User: This target presents a binder with a mixed surface: basic and acidic side chains sit close to greasy patches. A binder has to pair charges correctly, bury oily groups and still fit closely. The target is the DNA-directed RNA polymerase alpha subunit from Planctomycetia, possibly one domain of it, and the binder is a nanobody. Residues are numbered sequentially along each chain.
Target sequence: MSRTRVPLPKADLRRKRFAEVLDLPVAQLNLPVRTVNFLEDDGVLVVKDLLNCTRERLLGIPNFGEKALEQVFQALHDVGLACTIQEGGQGRWTYVGDV
Starting nanobody sequence: QVQLVESGGGLVQAGDSLRLSCAASGRTFSLYSMGWFRQALGKEREFVAVIGGSGGSTYYTDSVKGRFTISRDNAKNTVYLQMNSLKPEDTAVYYCARFWFGFLPRPPTEEDVDYWGQGTQVTVSS

Computed backbone of the complex, before any changes:
């Protein structure tokens, strides 16, 4: 595991940064403006909303296709969220540093 | 352990360009935001630029916007800083940094850095 480290409240700081990510407006993600508009018009306003969406829900948004979905996954990856998609379509999100 | 090794610094004239590279060792490079800080003689180290793990999200300090571009090549575990239209005010030691968390669209602080490079000197003469 770890050898001697400077004592830090890293678990607390990680929780704080994760909370900041969850509250991040989708407009502040690296997404095209029209993709942001599609999300906001469907009531998906912050990252937390995105993480609660299924793939099927997102692809059901008018004019929201596979390209937009890939853009969403890449934008979430930039903010430290990685998705492991299981058979059956449900994704599971982990925050960077969890592994 | 992660080690960060900068290269590409040097002495140039105002208006010139330089490209800094930072080679990272270790696993899972693509999960982490990377960035650059700089420290001029007699001053505190200051944030320059940060890039998200996929390379799409970037944020710059105001004084370098439009002149500097941060990028990354995850296949080579390398982050770059392209510095164009250099000014004497850009003279500093430039440090590569890895953040222990993902990209946020705001300036990070040194508290957010888990690994630093040793730095590379950039000197811009008038």
């Amino acid at each position: 595991m770890s050898r001697t480290r400077v004592p830090l409240p890293k678990a607390d700081l990680r929780r704080k940064r994760f909370a900041e990510v969850l509250d991040l407006p989708v407009a502040q993600l690296n997404l095209p403006v029209r993709t942001v508009n599609f999300l906001e018009d469907d009531g998906v306003l912050v990252v937390k909303d995105l993480l609660n969406c299924t793939r099927e829900r997102l692809l059901g948004i008018p004019n929201f296709g596979e390209k937009a979905l890939e853009q969403v996954f890449q934008a979430l990856h930039d903010v430290g969220l990685a998705c492991t998609i299981q058979e059956g379509g449900q994704g599971r999100w982990t925050y960077v540093g969890d592994v | 352990q992660v080690q960060l090794v900068e290269s590409g610094g040097g002495l140039v004239q105002a208006g010139d360009s330089l490209r800094l590279s930072c080679a990272a060792s270790g696993r899972t490079f693509s999960l982490y935001s990377m960035g650059w800080f700089r420290q001029a003689l007699g001053k505190e180290r200051e944030f320059v630029a940060v890039i998200g793990g996929s390379g799409g999200s970037t944020y710059y300090t105001d004084s370098v916007k439009g002149r500097f571009t941060i990028s990354r090549d995850n296949a080579k575990n390398t982050v770059y800083l392209q510095m164009n239209s250099l000014k004497p005010e850009d003279t500093a030691v430039y440090y590569c940094a890895r953040f222990w968390f993902g990209f946020l669209p705001r300036p990070p602080t040194e508290e957010d850095v888990d690994y630093w490079g040793q730095g590379t000197q950039v000197t811009v003469s008038s």
What holds the two together at the outset?

Model: Both the structures and the binding outcomes here are computed, by scoring interfaces that a model generated; none of it is measured. In the starting model, CDR2 residues 53 to 57 hydrogen-bond to the target's Asp78, mostly through their backbone. In CDR1, Leu31 and Tyr32 pack on the target's Val96. In CDR3, Trp100 covers the target's Lys10, Leu13, Arg14 and Arg17, Leu104 rests on its Glu20 and Val21, Arg106 pairs with Glu20, and Asp112 pairs with Arg17.

User: The first round makes two CDR2 substitutions, G53R and S57N. What do they do?

Model: The pair is predicted to bind far more weakly, so the parent sequence stays. Gly53 bonds to the target's Asp78 through its backbone, and Ser57 uses both backbone and side chain. The model finds no reliable placement for Arg53 or Asn57. Arginine's charge should suit Asp78, so its bulk may be the difficulty, though the pair can't be separated.

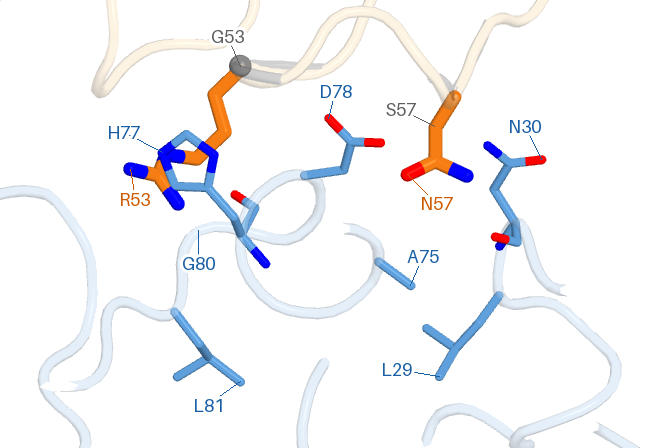
G53R and S57N (orange) over the old side chains (gray), on the earlier pose, near the target's Asn30, His77 and Asp78 (blue). Here and below, any dashes link polar atoms that lie close in one sampled model; the text follows the consensus of the predictions, so the two can differ.

User: Now CDR3: F101Y with R106Y. Does the interface tolerate two tyrosines?

Model: Predicted binding falls steeply, and neither substitution is kept. Phe101 packs on the target's Arg17, while Arg106 forms a salt bridge with Glu20 despite lying near Arg17's like charge. Neither tyrosine gets a dependable position. A likely factor is that neutral Tyr106 cannot replace the salt bridge.

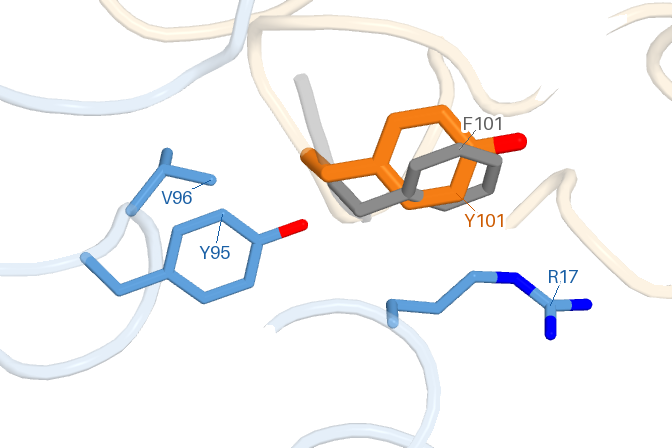
F101Y modelled on the earlier pose, with the target's Arg17, Tyr95 and Val96.

User: Back in CDR2, what about G53A together with G56K?

Model: This round is predicted to bind more weakly, though the pose remains readable. Ala53 keeps its backbone bond to the target's Asp78. Lys56 keeps the one to Asn30 but loses the one to Asp78, and the bonds from Ser30 to His77 and from Gly55 to Asp78 vanish too. Trp100 and Phe101 gain packing on Tyr95, which evidently doesn't compensate. Lysine's bulk may disturb the loop. The parent sequence is unchanged.

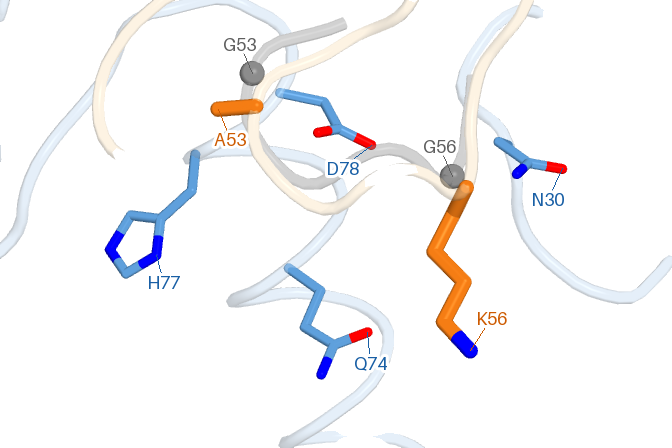
G53A and G56K beside the target's Asn30, Gln74, His77 and Asp78.

User: The next round combines G53L and G56S in CDR2 with P105G in CDR3. How does it fare?

Model: Much weaker binding is predicted, and all three are dropped. Both glycines give backbone bonds to the target's Asp78, and Gly56 also reaches Asn30. Pro105 packs on Leu24 and Gln28. The model can't place the replacements with confidence. Glycine at 105 has no side chain to restore that packing, which may contribute, but the three changes are entangled.

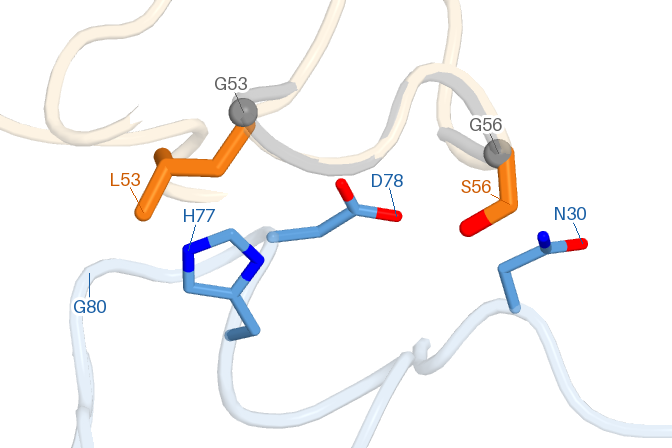
G53L and G56S on the earlier pose, close to the target's Asn30, His77, Asp78 and Gly80.

User: What follows from S30T in CDR1 plus R106K in CDR3?

Model: Together they are predicted to bind more tightly, so Thr30 and Lys106 enter the parent sequence. Thr30 loses Ser30's backbone bond to the target's His77 and is left with only slight contact there. Lys106 preserves the salt bridge to Glu20, as its positive charge would suggest, and still sits near Arg17. Elsewhere, Leu31 gains packing on His77 and Gly80. Ser54 now hydrogen-bonds to His77 but gives up its side-chain bond to Asp78. Which substitution helps is unresolved.

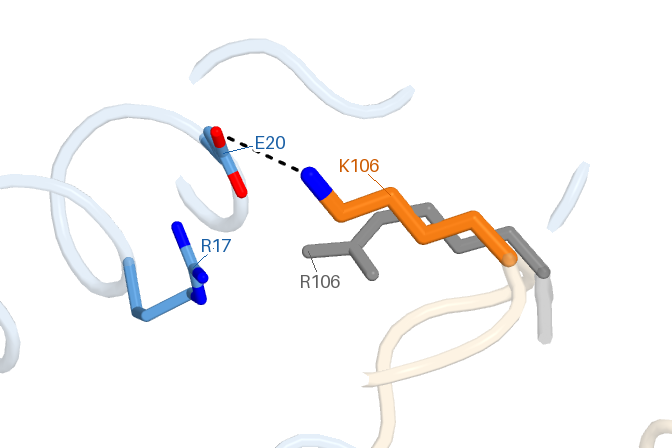
R106K with the target's Arg17 and Glu20.

User: From that new parent, consider G52R and G55K, two positive charges in CDR2.

Model: The prediction is far weaker binding, and the parent sequence stands. Gly52 only grazes the target's Asp78, whereas Gly55 bonds to it through its backbone. No credible placement emerges for either long side chain. Opposite charge alone should favor Asp78, so bulk in a tight loop probably outweighs it.

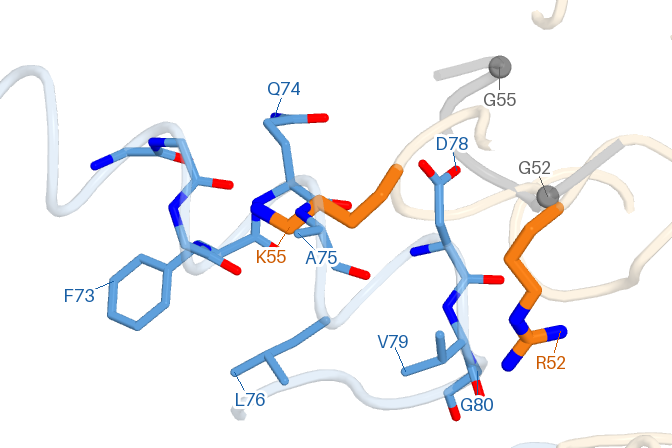
G52R and G55K on the earlier pose, around the target's Gln74, Asp78 and Val79.

User: Three substitutions follow: L31I in CDR1, S54G in CDR2 and F101L in CDR3.

Model: That trio is expected to bind far more weakly and isn't adopted. Leu31 packs on the target's His77, Gly80, Ala82 and Val96. The Ser54 side chain hydrogen-bonds to Gln74 and His77, and its backbone to Asp78. Phe101 lies on Arg17. The variant's contacts can't be read with confidence. Gly54 has no hydroxyl to keep the side-chain bonds, a plausible cost, but the blame can't be assigned.

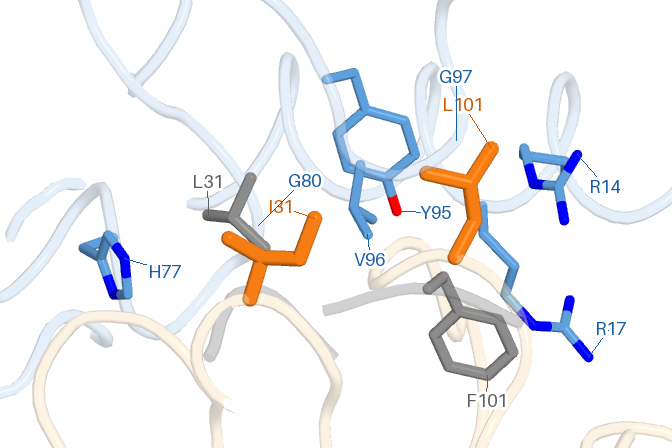
L31I and F101L on the earlier pose, with the target's Arg17, His77, Gly80 and Val96.

User: Suppose CDR2 takes S54R and G55L while CDR3 takes F101Y.

Model: Again the computed binding is far weaker, and nothing carries forward. Ser54 supplies the bonds to the target's Gln74, His77 and Asp78, Gly55 adds a backbone bond to Asp78, and Phe101 packs on Arg17. None of the new residues settles into a trustworthy position. Two much larger side chains at 54 and 55 may crowd the loop, although F101Y could also contribute.

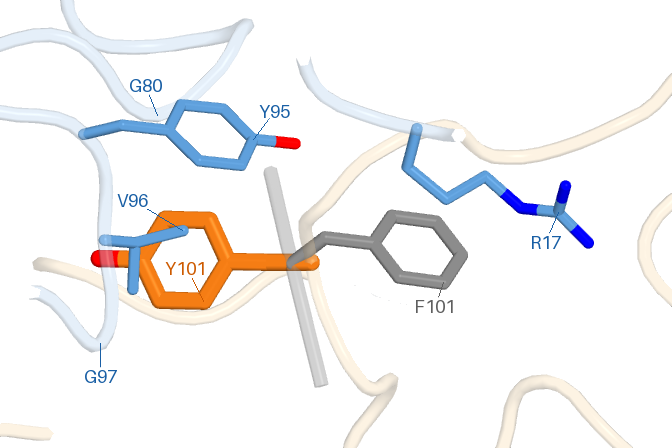
F101Y on the earlier pose, near the target's Arg17, Tyr95 and Val96.

User: Y32F in CDR1, then F103Y and L104P in CDR3: what is the result?

Model: A large loss of binding is predicted, so the parent sequence persists. Tyr32 packs on the target's Val96, Phe103 pairs backbone to backbone with Asp78, and Leu104 packs on Glu20, Val21 and Leu24. The replacements have no reliable pose. Proline stiffens a chain, so L104P may disrupt the loop, but no single change is isolated.

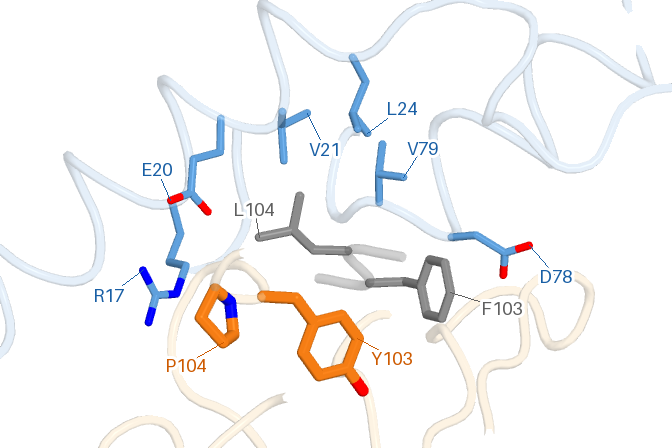
F103Y and L104P on the earlier pose, beside the target's Glu20, Val21, Leu24 and Asp78.

User: What if G52R returns, this time with G55P?

Model: This pair, too, is predicted to bind far more weakly and is left out. Gly52 makes little contact with the target's Asp78, while Gly55's backbone bonds to it. The model can't position Arg52 or Pro55 reliably. Proline's rigidity may suit this loop poorly, but Arg52 changes at the same time.

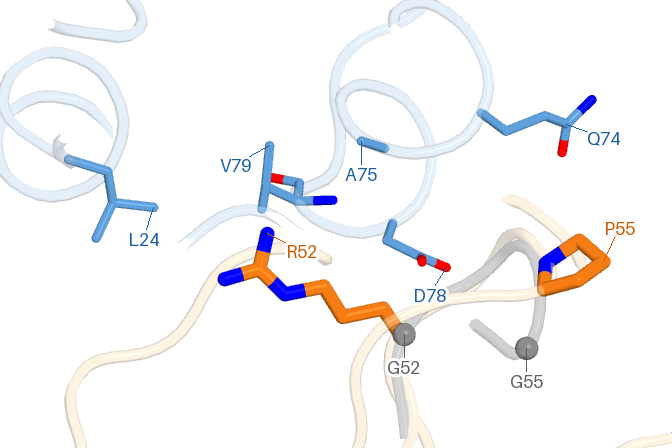
G52R and G55P on the earlier pose, near the target's Gln74, Asp78 and Val79.

User: The next combination is T30S in CDR1, S57R in CDR2 and L104F in CDR3.

Model: Predicted affinity drops sharply, and Thr30, Ser57 and Leu104 remain. Thr30 has only marginal contact with the target's His77. Ser57 bonds to Asp78 through backbone and side chain, and Leu104 packs on Glu20, Val21 and Leu24. No dependable contacts can be read for the variant. Phe104 is still oily, so size rather than polarity may be its problem, if it is at fault at all.

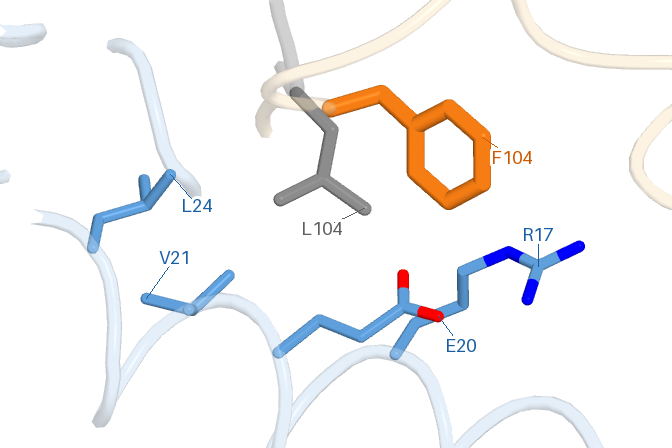
L104F on the earlier pose, with the target's Arg17, Glu20, Val21 and Leu24.

User: How about G52S in CDR2 with W100F and K106S in CDR3?

Model: The model foresees far weaker binding, and the parent sequence keeps all three of its residues. Trp100 packs on the target's Lys10, Leu13 and Arg14, and Lys106 holds the salt bridge to Glu20. Gly52 contributes little contact. With no believable pose for the replacements, the cause stays open, but neutral Ser106 cannot form that salt bridge.

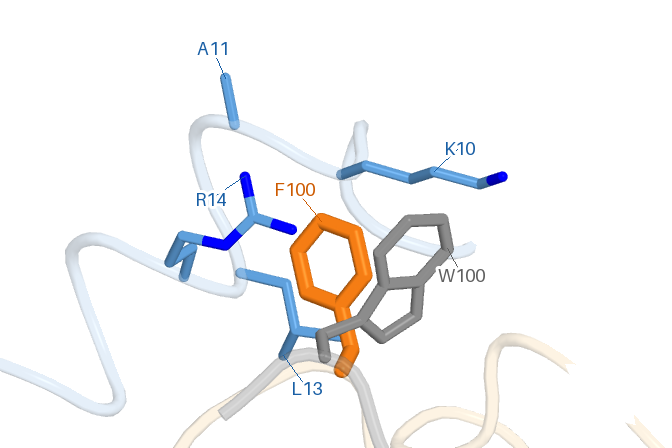
W100F on the earlier pose, beside the target's Lys10, Leu13 and Arg14.

User: Now two modest trims: L31V in CDR1 and S57A in CDR2.

Model: They are predicted to bind far more weakly together, so neither is retained. Here the contacts are visible. Val31 still packs on the target's His77 and Val96 but loses Gly80 and Ala82, as its shorter side chain might suggest. Ala57 keeps some packing on Asp78 but loses both the backbone and side-chain bonds, and Gly56's bond to Asp78 disappears as well.

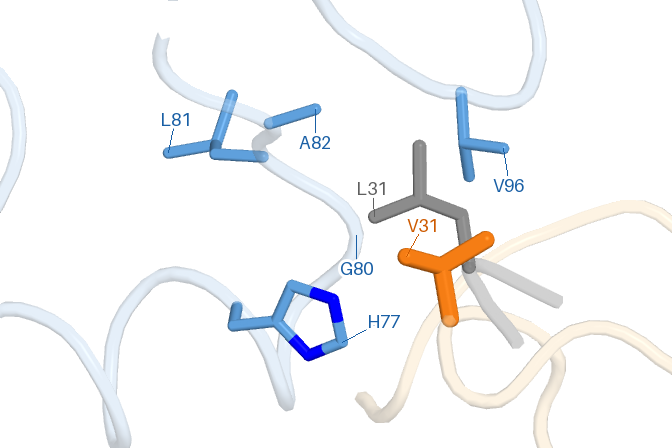
L31V near the target's His77, Gly80, Ala82 and Val96.

User: Next, L31N in CDR1 and G53L in CDR2.

Model: Binding is computed to be far weaker, and the parent sequence is untouched. Leu31 packs on the target's His77, Gly80, Ala82 and Val96, and Gly53 offers its backbone bond to Asp78. Neither replacement has a secure placement. Polar Asn31 is probably a poor match for the greasy part of that patch, but Leu53 may matter too.

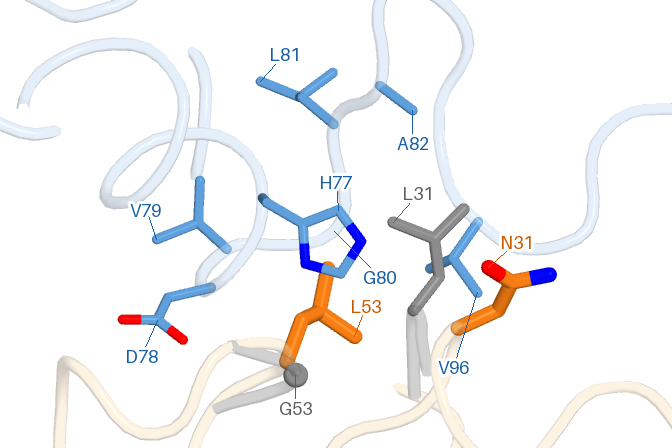
L31N and G53L on the earlier pose, around the target's His77, Asp78, Ala82 and Val96.

User: T30S and K106R restore two starting residues, and F103D adds an acid in CDR3. What then?

Model: The result is predicted to bind far more weakly, and the binder shifts to a different pose. Phe103's backbone pairing with the target's Asp78 is gone, and neither Asp103 nor Ser30 keeps a lasting contact. Arg106 leaves Glu20 and ends up near the like charge of Arg92. Asp103 would put a negative charge close to Asp78 in the old pose, which may help drive the shift. The parent sequence holds.

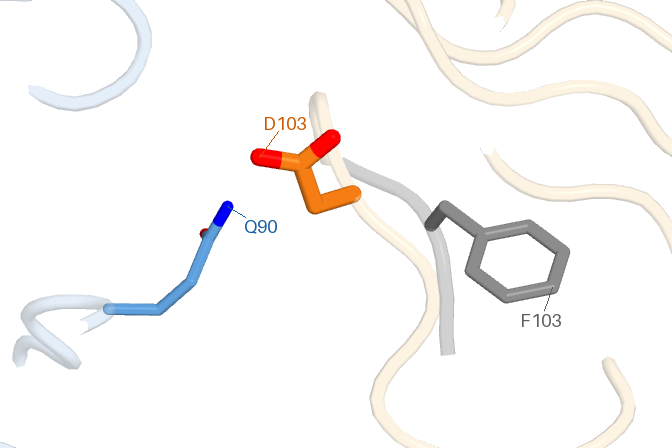
F103D in the new pose with the old binder laid over it, near the target's Gln90.

User: Three changes within CDR2: S54L, G56E and S57T.

Model: Far weaker binding is the prediction, and all three are rejected. Ser54 bonds to the target's Gln74, His77 and Asp78, Gly56's backbone reaches Asn30 and Asp78, and Ser57 bonds to Asp78. The new loop has no convincing pose. Glu56 would bring a negative charge towards Asp78, a likely penalty, though it can't be separated from its partners.

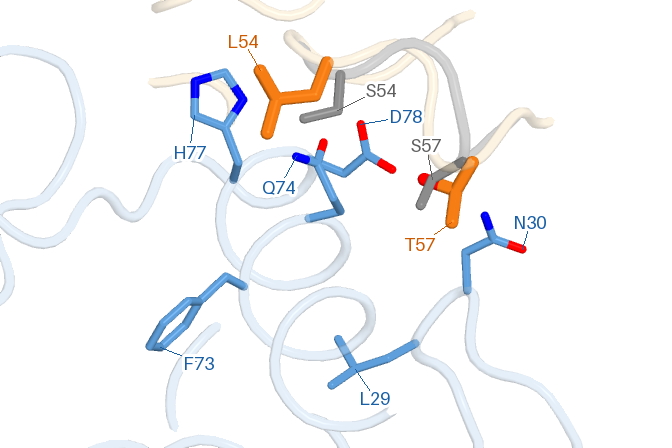
S54L and S57T on the earlier pose, with the target's Asn30, Gln74, His77 and Asp78.

User: One substitution per loop comes next: Y32H in CDR1, S57G in CDR2 and F101L in CDR3.

Model: The trio is predicted to bind more tightly, and His32, Gly57 and Leu101 join the parent sequence. His32 still packs on the target's Val96, and Leu101 still packs on Arg17. Gly57 gives up the side-chain bond to Asp78 but keeps the backbone one. Ser54 gains packing on Asp78, while Gly56 loses its bond to Asn30. These contacts don't explain the gain, and the credit can't be divided.

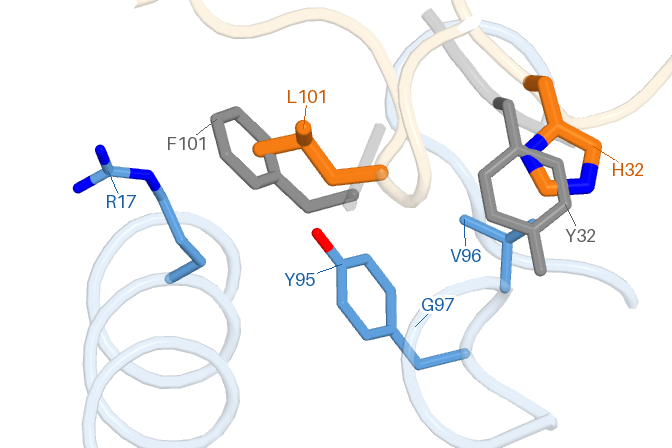
Y32H and F101L with the target's Arg17, Tyr95, Val96 and Gly97.

User: From this parent, what do G52V in CDR2 and E111D in CDR3 do?

Model: They are predicted to bind far more weakly, so Gly52 and Glu111 stay. Both touch the target only lightly, Gly52 at Asp78 and Glu111 at Pro7 and Leu13, so lost contacts hardly explain so large a drop. The variant has no trustworthy pose. Val52's added bulk may upset the loop.

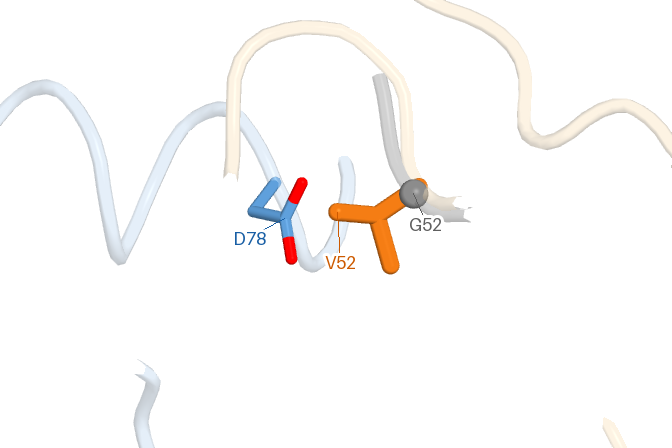
G52V on the earlier pose, beside the target's Asp78.

User: And L31W in CDR1, G53Q in CDR2 and D112Q in CDR3?

Model: Much weaker binding is predicted once more, in a different pose, and the parent sequence is kept. Trp31 moves onto the target's Phe73 and Gln74. Gln53 packs on Ala82 and hydrogen-bonds to Cys83, replacing Gly53's bond to Asp78. Gln112 has no stable contact. Being neutral, it cannot form Asp112's salt bridge with Arg17, which may be part of the cost.

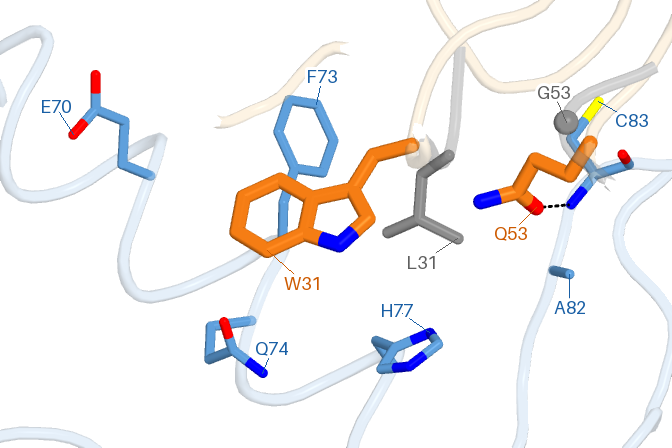
L31W and G53Q in the new pose with the old binder laid over it, near the target's Phe73, Gln74, Ala82 and Cys83.

User: That is the last round. Which sequence is best overall?

Model: It is the parent sequence carrying S30T, Y32H, S57G, F101L and R106K. It is predicted to bind far more tightly than the starting design, and its modelled interface earns moderate confidence.
Final nanobody sequence: QVQLVESGGGLVQAGDSLRLSCAASGRTFTLHSMGWFRQALGKEREFVAVIGGSGGGTYYTDSVKGRFTISRDNAKNTVYLQMNSLKPEDTAVYYCARFWLGFLPKPPTEEDVDYWGQGTQVTVSS

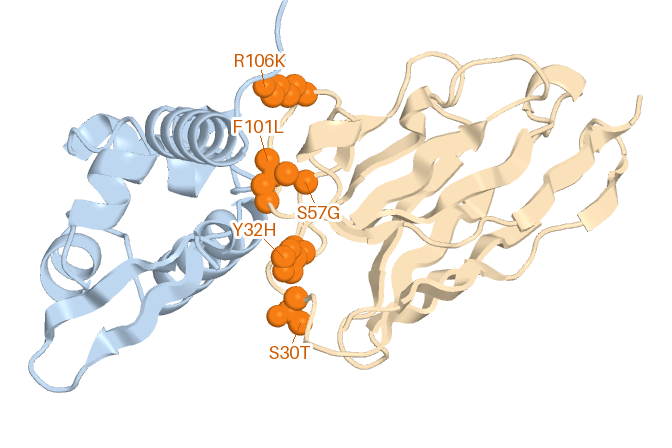
The whole final complex, with the target in pale blue, the binder in pale orange and the side chains that differ from the start as orange spheres.

User: So what does this target want from a binder?

Model: The predictions favor a compact CDR2 loop whose backbone gathers around the target's Asp78. Glycine is preferred at 52, 53, 55 and 56, where every replacement tried accompanies weaker predicted binding, including positively charged ones. Position 57 accepts glycine in the best design, while Asn, Arg, Ala and Thr all appear in losing combinations. Serine at 54 is favored for its bonds to Gln74, His77 and Asp78.

In CDR1, position 31 favors leucine against His77, Gly80, Ala82 and Val96; Ile, Val, Asn and Trp all occur in weaker variants. Position 32 packs on Val96 and accepts histidine.

In CDR3, the predictions favor tryptophan at 100, leucine at 104 and proline at 105 for packing. Leucine at 101 is acceptable on Arg17: it appears in one losing set and one winning set, so its company matters. Phe103 is best left alone, since its backbone pairs with Asp78. Position 106 needs a positive charge for Glu20, and 112 seems to need a negative one for Arg17.

What to avoid, then, is bulk or proline in the CDR2 glycines, new acids near Asp78, and neutral residues at the salt bridges. Since every round changes several residues at once, these are leanings, not proof about any single position.